# Side-chain replacements in a minibinder against a probable 2-phosphosulfolactate phosphatase

A leucine, flanked by proline and phenylalanine, stood out as a hydrophobic landmark in an otherwise largely polar site. It lay on a loop of the target, a probable 2-phosphosulfolactate phosphatase from Bacillales.

Target sequence: MPIAIYQGHHHSLAPADINIVIDVIRAFTVAHYAFIGGAKEILLVRTADEAFALKDTYPDYVLTGEEKGVGISGFDLDNSPKRMAGQNMTDKSLIQKTTNGVTAALGALNAKHLFVTGFSNAKTTAQHVKKLVANDCVINIVASHPSGDDDMACAEYIKGIIEGTNVVTAAEAIERIKGSSVAEKFFDCRQPLFDSEDIVYCTKELTGDFVMKVKQDGEVPTIERVII

Starting minibinder, 89 residues: MTLLGFLYSVLGILREILADPEDSNWRDASGMYKTLIEELDKIDAENKDHKKAVREHLLKLAKTVEPEKSIKLIKEAVAVFEKIVEEEQ

The two are predicted to dock like this:
Amino acid sequence: MPIAIYQGHHHSLAPADINIVIDVIRAFTVAHYAFIGGAKEILLVRTADEAFALKDTYPDYVLTGEEKGVGISGFDLDNSPKRMAGQNMTDKSLIQKTTNGVTAALGALNAKHLFVTGFSNAKTTAQHVKKLVANDCVINIVASHPSGDDDMACAEYIKGIIEGTNVVTAAEAIERIKGSSVAEKFFDCRQPLFDSEDIVYCTKELTGDFVMKVKQDGEVPTIERVII
Amino acid sequence: MTLLGFLYSVLGILREILADPEDSNWRDASGMYKTLIEELDKIDAENKDHKKAVREHLLKLAKTVEPEKSIKLIKEAVAVFEKIVEEEQ
């Protein structure tokens, strides 16, 4: 089964049966913890203006997201998995806008199945995809950040599980995530706007019973929790 | 948070934008700059003129949507913020 890795979100993806979009620091780690916290769904938007328009229609929806790693004025939450993990999201619908991960997911809608993940749900997602694939399935894996090794390490980890090669181990992926250029500002004590505890959440591999799949049958593309 | 710590974080962000100006979505940055102003307003800075200058530059950035004008304003902000960092140390 052919598996291609794309880095960045400006690519025109080849047709595929399955697309897997990765954003480790922080977008899809945030999404994972939202679903652990009981979230119903996560609506994906390209712009803050789209997010506010949806909030006007659905005042009970939770706005979450960031621009260049910084929260957006008027949103309910920023893009911190530490902060999301502290929330009770039971039956909440979220609206998410991020620089890389959400944009990459919205550019990857051309497959029969679109999954999104960070590292925290990567093994569960890869094992689920491995069970779904036939011998001739075409798979694209998208490392959302245009230059970050965090998403690439996770992409190679997932590819290795699906292929049964296991070339990148969980421990190796964690080391590459922590050492990535994307992670540097979170460990820089001179940059207090960025909290290193978020990287702890981004590097913790969890065992779970669901994957995050994007559906397109609603007003906007939406992440749903799929029990496996 | 101190004004100096705040400026180190902001300079990191602005330099990241300048390193890849073709990839940036300037329309989405307004919400970020407004958040930065909100964070700045919480800081009790010893030098009120420094805080005011930082705020004025962030406000210009928040109001600007044209990419070439935004890049020019970011470069101006970086130059001013670097000078303030030197003076605050």

All structures and changes in binding were predicted by computer, and none was measured at the bench.

The binder's first helix lay against the target loop from Arg190 to Phe194, which included that leucine, Leu193. Its second helix ran along the target loop from Glu67 to Ser73. Each candidate carried one binder replacement and was compared with the incumbent, the best design so far.

## Ile13Met

Ile13Met underperformed the incumbent in silico. Isoleucine, in the first helix, had rested against target Phe194, whereas methionine only grazed target Lys68 and Val70. The branched side chain probably fitted the aromatic ring better.

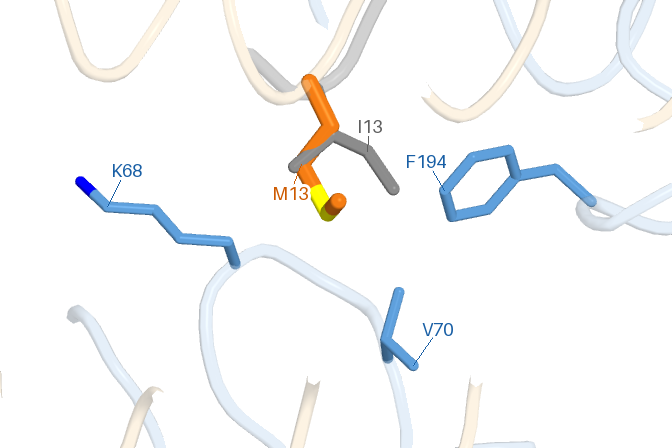
Ile13Met, with the old side chain gray, the new one orange, and target Lys68, Val70 and Phe194 blue. Here and below, any dashes link polar atoms that lie close in one sampled model; the text follows the consensus of the predictions, so the two can differ.

## Leu36Ala

Leu36Ala underperformed by a wide margin in silico. Leucine had reached from the second helix to target Val70, and with alanine the binder could not be placed reliably. Shortening the side chain presumably removed important hydrophobic packing.

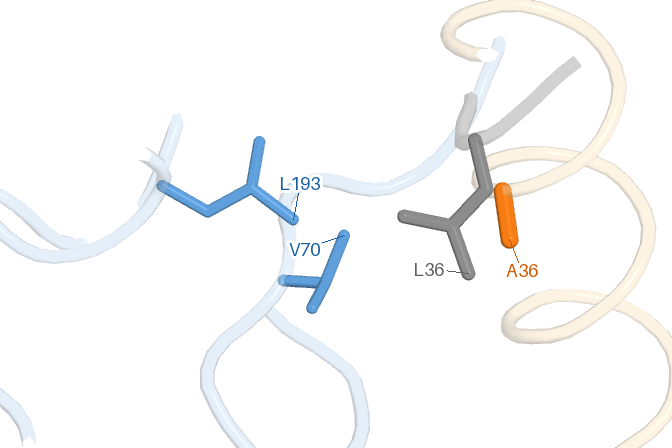
Leu36Ala beside target Val70 and Leu193.

## Asp28Tyr

The Asp28Tyr candidate underperformed in silico. This second-helix aspartate had touched target Thr47 and Glu67 and formed a salt bridge with Lys97, while tyrosine found no lasting partner. The bridge apparently outweighed any repulsion from Glu67.

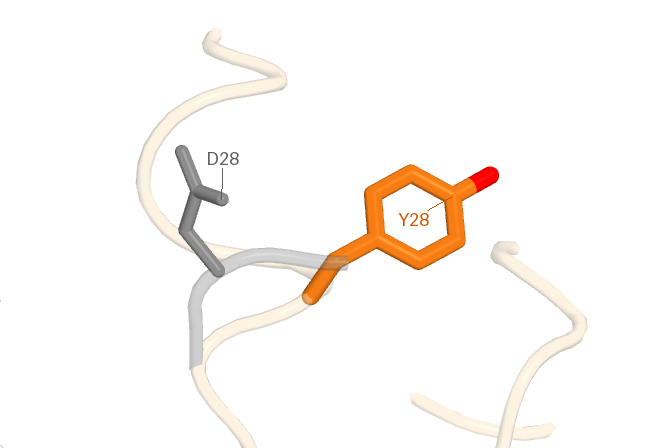
Asp28Tyr, with the old binder superimposed on the new pose and no target residue near enough to draw.

## Ser9Glu

In silico, Ser9Glu underperformed severely. Like serine, glutamate met target Gln191 and Leu193 from the first helix, and it added contact with Pro192 and a hydrogen bond to the Leu193 backbone. However, binder Ile13 left target Phe194 for Lys68, suggesting that the larger side chain disturbed neighboring packing.

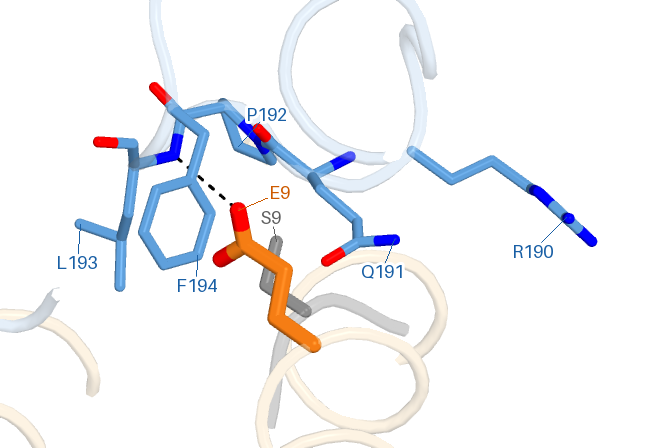
Ser9Glu against the target loop from Arg190 to Phe194.

## Ser9Met

Ser9Met underperformed in silico. Methionine kept serine's partners and reached target Phe194, but binder Ile13 lost that ring and binder Met1 lost target Leu193. It seemed to compete for surface that its neighbors already covered.

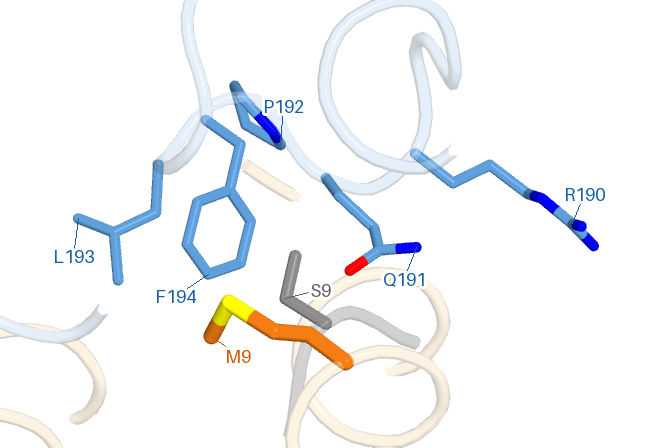
Ser9Met with target Arg190 through Phe194.

## Ser9Lys

With Ser9Lys, the design greatly underperformed in silico. No dependable binding arrangement emerged. A long, positive side chain may have been hard to accommodate where serine had met target Gln191 and Leu193, close to Arg190.

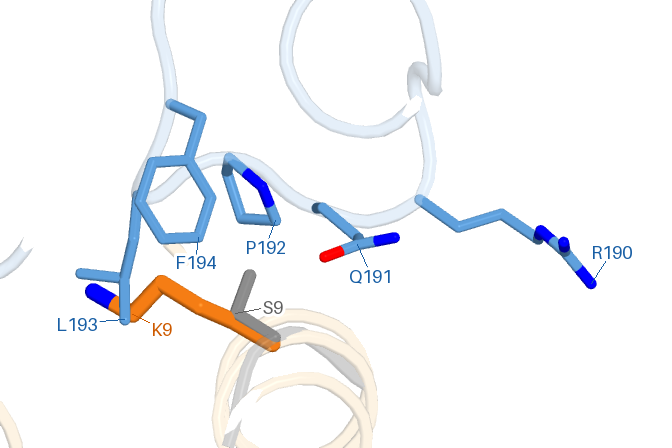
Ser9Lys superimposed on the earlier pose, beside target Arg190 through Phe194.

## Met32Val

The replacement Met32Val underperformed in silico. Methionine, in the second helix, had spanned target Glu67, Lys68 and Val70, but valine missed Lys68, probably for lack of reach. Binder Ile13 also took the place of binder Leu36 against target Val70.

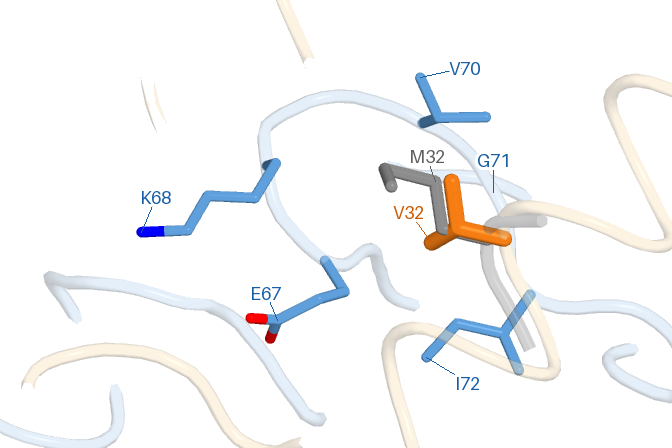
Met32Val near target Glu67, Lys68 and Val70 through Ile72.

## Met32Lys

Met32Lys underperformed heavily in silico. The complex was too uncertain for its contacts to be read. Lysine had roughly methionine's length, but would have brought a positive charge near target Lys68 and nonpolar Val70, a plausible mismatch.

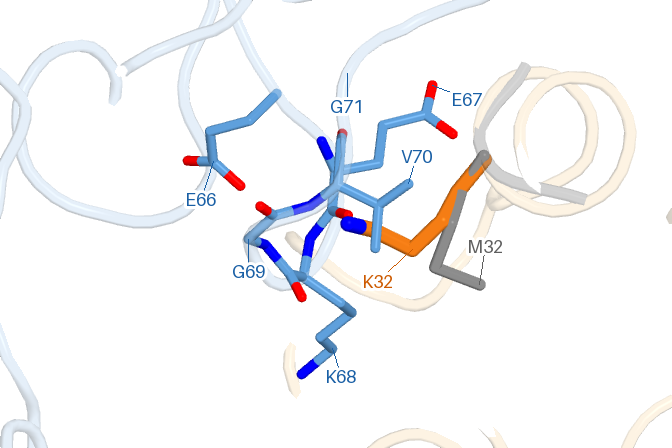
Met32Lys superimposed on the earlier pose, with target Glu66 through Gly71.

## Met32Ile

In silico, Met32Ile underperformed the incumbent. Like valine, isoleucine kept target Glu67 and Val70 but lost Lys68, while binder Ile13 gained target Val70. Hydrophobicity alone appeared insufficient without methionine's long, unbranched shape.

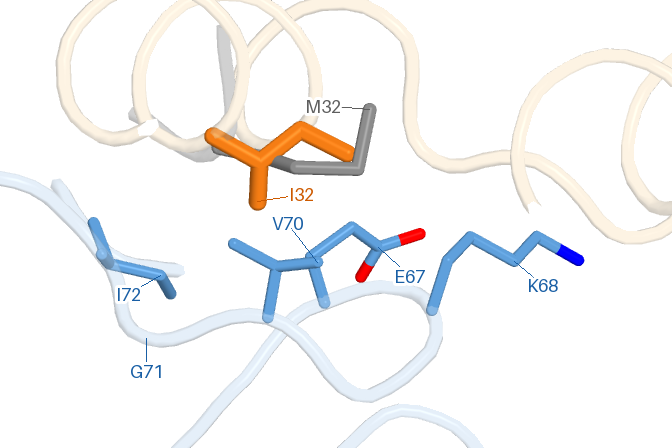
Met32Ile near target Glu67, Lys68 and Val70 through Ile72.

## Met32Gln

The Met32Gln candidate underperformed sharply in silico. Methionine's packing gave way to a complex with no trustworthy geometry. Since both polar replacements fared worse than the shorter hydrophobic ones, this position seemed to need nonpolar character first and reach second.

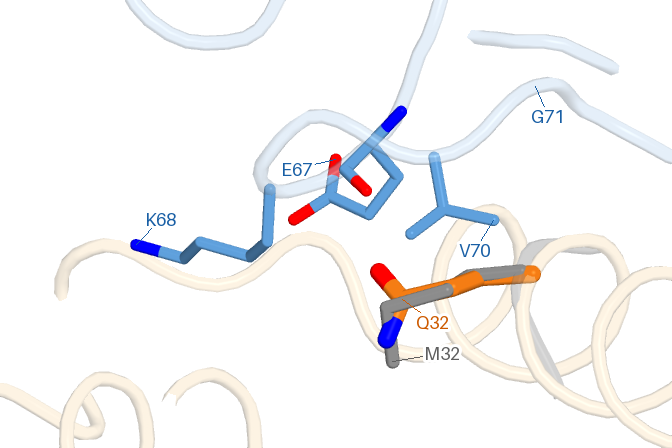
Met32Gln with target Glu67, Lys68, Val70 and Gly71.

## Leu59Glu

Leu59Glu outperformed the starting design in silico and became the incumbent. Neither side chain at this third-helix position made steady contact with the target, so the contacts did not explain the gain.

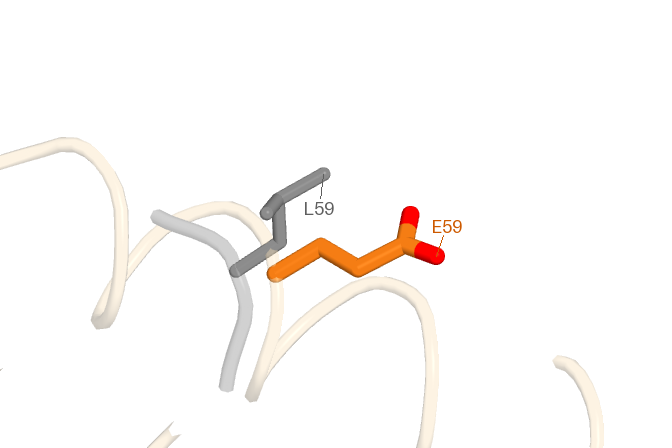
Leu59Glu, with no target residue close enough to show.

## Tyr8Asn

Tyr8Asn outperformed the incumbent in silico and was carried forward with Glu59. Tyrosine, in the first helix, had leaned on target Arg190, whereas asparagine merely brushed Arg190 and Gln191. Binder Ser9 gained a hydrogen bond to the target Leu193 backbone, and binder Asn25 bonded to target His9 and the Thr99 backbone.

In exchange, binder Arg27 lost its salt bridge with target Asp49, and binder Asp28 left target Thr47 and Ala48. Removing the bulky ring may have let the first helix settle more favorably.

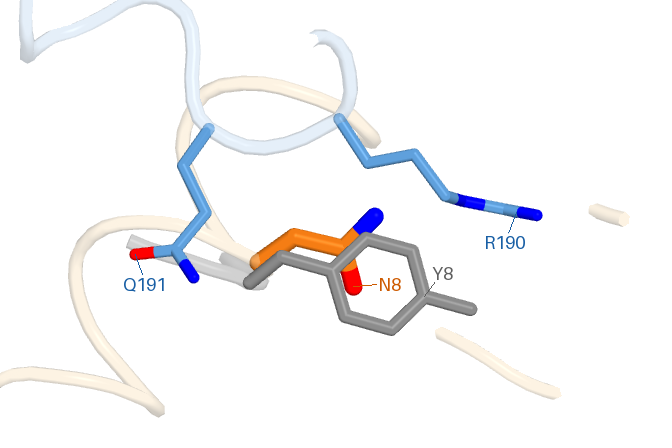
Tyr8Asn beside target Arg190 and Gln191.

## Ser9Tyr

Ser9Tyr underperformed by a large margin in silico. Tyrosine added contact with target Phe194 but gave up serine's hydrogen bond to the Leu193 backbone. As with methionine here, binder Met1 and Ile13 lost target Leu193 and Phe194, respectively, which suggested crowding. The returning salt bridge between binder Arg27 and target Asp49 did not compensate.

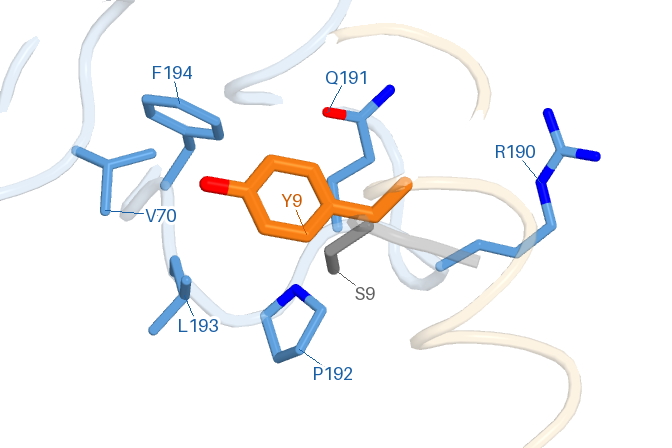
Ser9Tyr with target Val70 and Arg190 through Phe194.

## Ile13Met alongside Asn8 and Glu59

On this incumbent, Ile13Met greatly underperformed in silico. Methionine now sat against target Lys68 and Val70 but again abandoned Phe194, and binder Asn25 lost its hydrogen bonds to the target. Both backgrounds thus pointed to the value of isoleucine's contact with the ring.

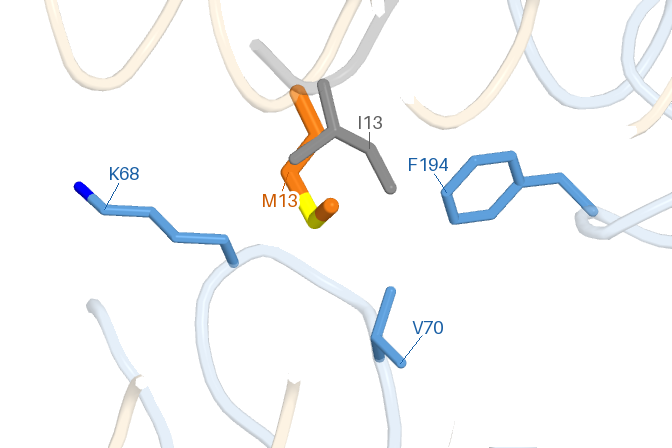
Ile13Met among target Lys68, Val70 and Phe194.

## Ser9Thr

In silico, Ser9Thr underperformed severely. Threonine retained target Gln191 and Leu193 and added Phe194, but lost the hydrogen bond to the Leu193 backbone despite having a hydroxyl. Glutamate had made such a bond and still fared poorly, so limited room was the simplest inference covering every replacement of this serine.

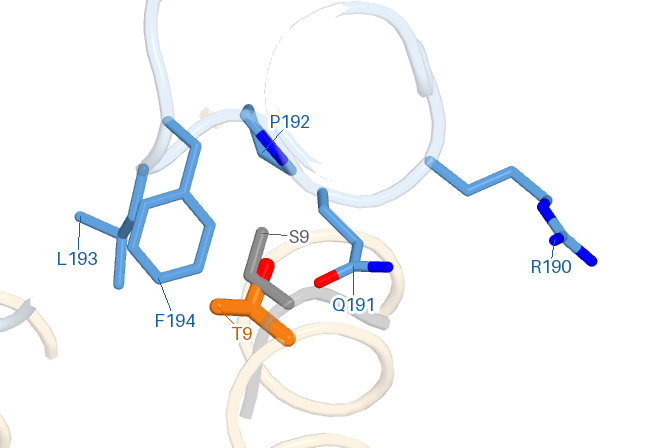
Ser9Thr against target Arg190 through Phe194.

## Val10Ala

Val10Ala roughly matched the incumbent in silico and was not kept. Valine, in the first helix, had only skimmed target Leu193, and alanine made no steady contact. Elsewhere, binder Asn25 lost target His9 and Thr99, while binder Ile13, Asp23 and Asp28 gained target Val70, Lys68 and Thr47, respectively. These shifts may have offset one another.

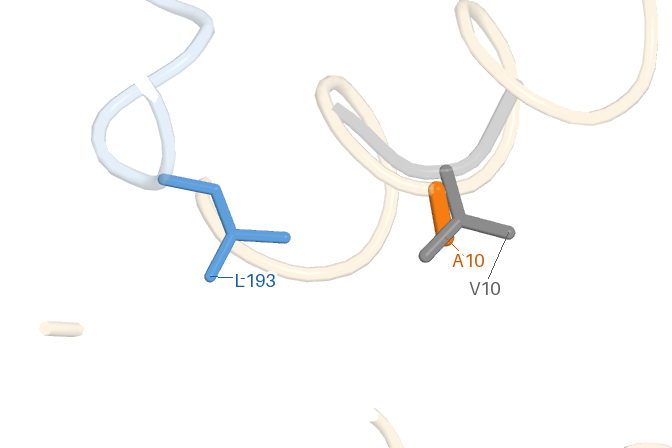
Val10Ala near target Leu193.

## Ser24Thr

The Ser24Thr candidate outperformed the incumbent in silico and succeeded it. Serine, in the loop between the first two helices, had scarcely reached target His10, whereas threonine lay against target Lys68. Backbone hydrogen bonds now joined binder Asp23 to target Lys68 and binder Asn25 to target Glu67, although Asn25 released target His9 and Thr99. Binder Arg27 regained its salt bridge with target Asp49.

The added methyl group may have suited the hydrocarbon stem of the lysine, helping to draw the two loops together.

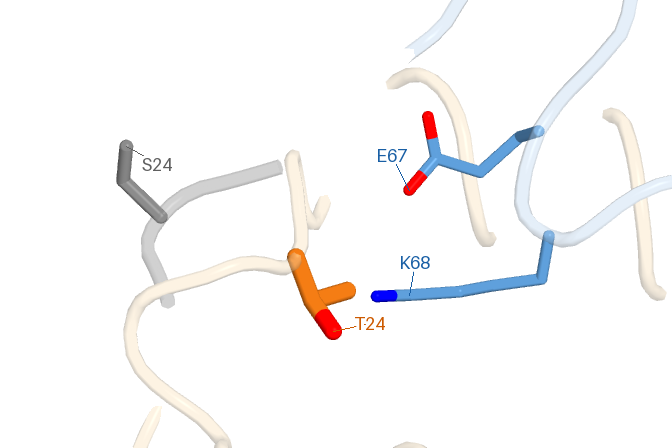
Ser24Thr with target Glu67 and Lys68, the old binder superimposed on the new pose.

## Gly5Asn

Gly5Asn underperformed in silico. Glycine, in the first helix, had lightly touched target Arg190, Gln191 and Pro192. Asparagine made fuller contact with Arg190 and Pro192, and binder Thr24 gained a hydrogen bond to target Lys68, but binder Ser9 lost its bond to the target Leu193 backbone. The added bulk possibly nudged the helix out of position.

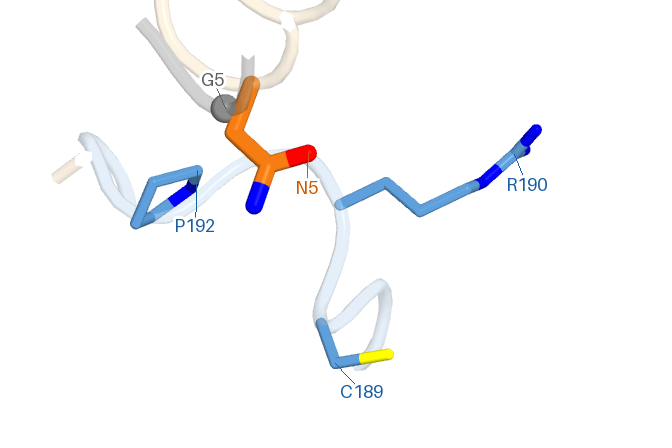
Gly5Asn beside target Cys189, Arg190 and Pro192.

## The resulting design and the target's preferences

The best design combined Tyr8Asn, Ser24Thr and Leu59Glu. It far outperformed the start in silico, and its interface was predicted with confidence.

Final sequence: MTLLGFLNSVLGILREILADPEDTNWRDASGMYKTLIEELDKIDAENKDHKKAVREHLEKLAKTVEPEKSIKLIKEAVAVFEKIVEEEQ

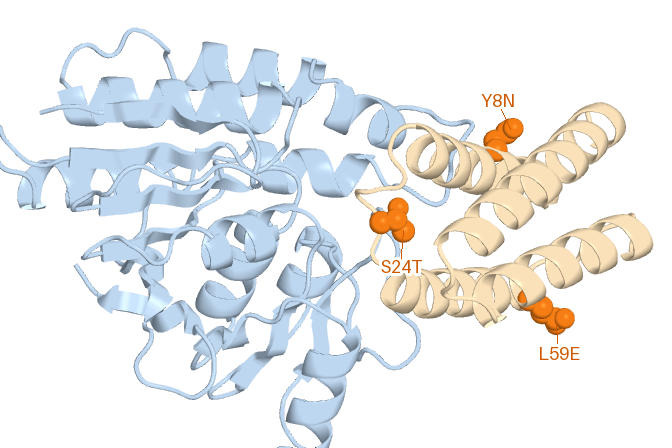
The whole complex, with the target pale blue, the binder pale orange, and the side chains from Tyr8Asn, Ser24Thr and Leu59Glu as orange spheres.

Along the target's Arg190 to Phe194 loop, the predictions favored compact binder residues: glycine at 5, asparagine over tyrosine at 8, and especially serine at 9, hydrogen-bonded to the target Leu193 backbone. Beside them, they favored isoleucine at 13 against target Phe194.

At the target's Glu67 to Ser73 loop, they favored a long, nonpolar methionine at binder position 32, leucine at 36 against target Val70, and threonine at 24 against target Lys68. Binder Gly31, Thr35 and Glu38 added hydrogen bonds there but were never varied. Aspartate was preferred to tyrosine at binder position 28, opposite target Lys97, and glutamate to leucine at 59, away from the interface. The modelled salt bridges from binder Glu16, Asp23 and Arg27 to target Lys185, Lys68 and Asp49 went untested.

The predictions argued against extra bulk at binder positions 5 and 9, methionine at 13, polar or shorter branched residues at 32, and truncation at 36, even where a replacement gained contacts of its own.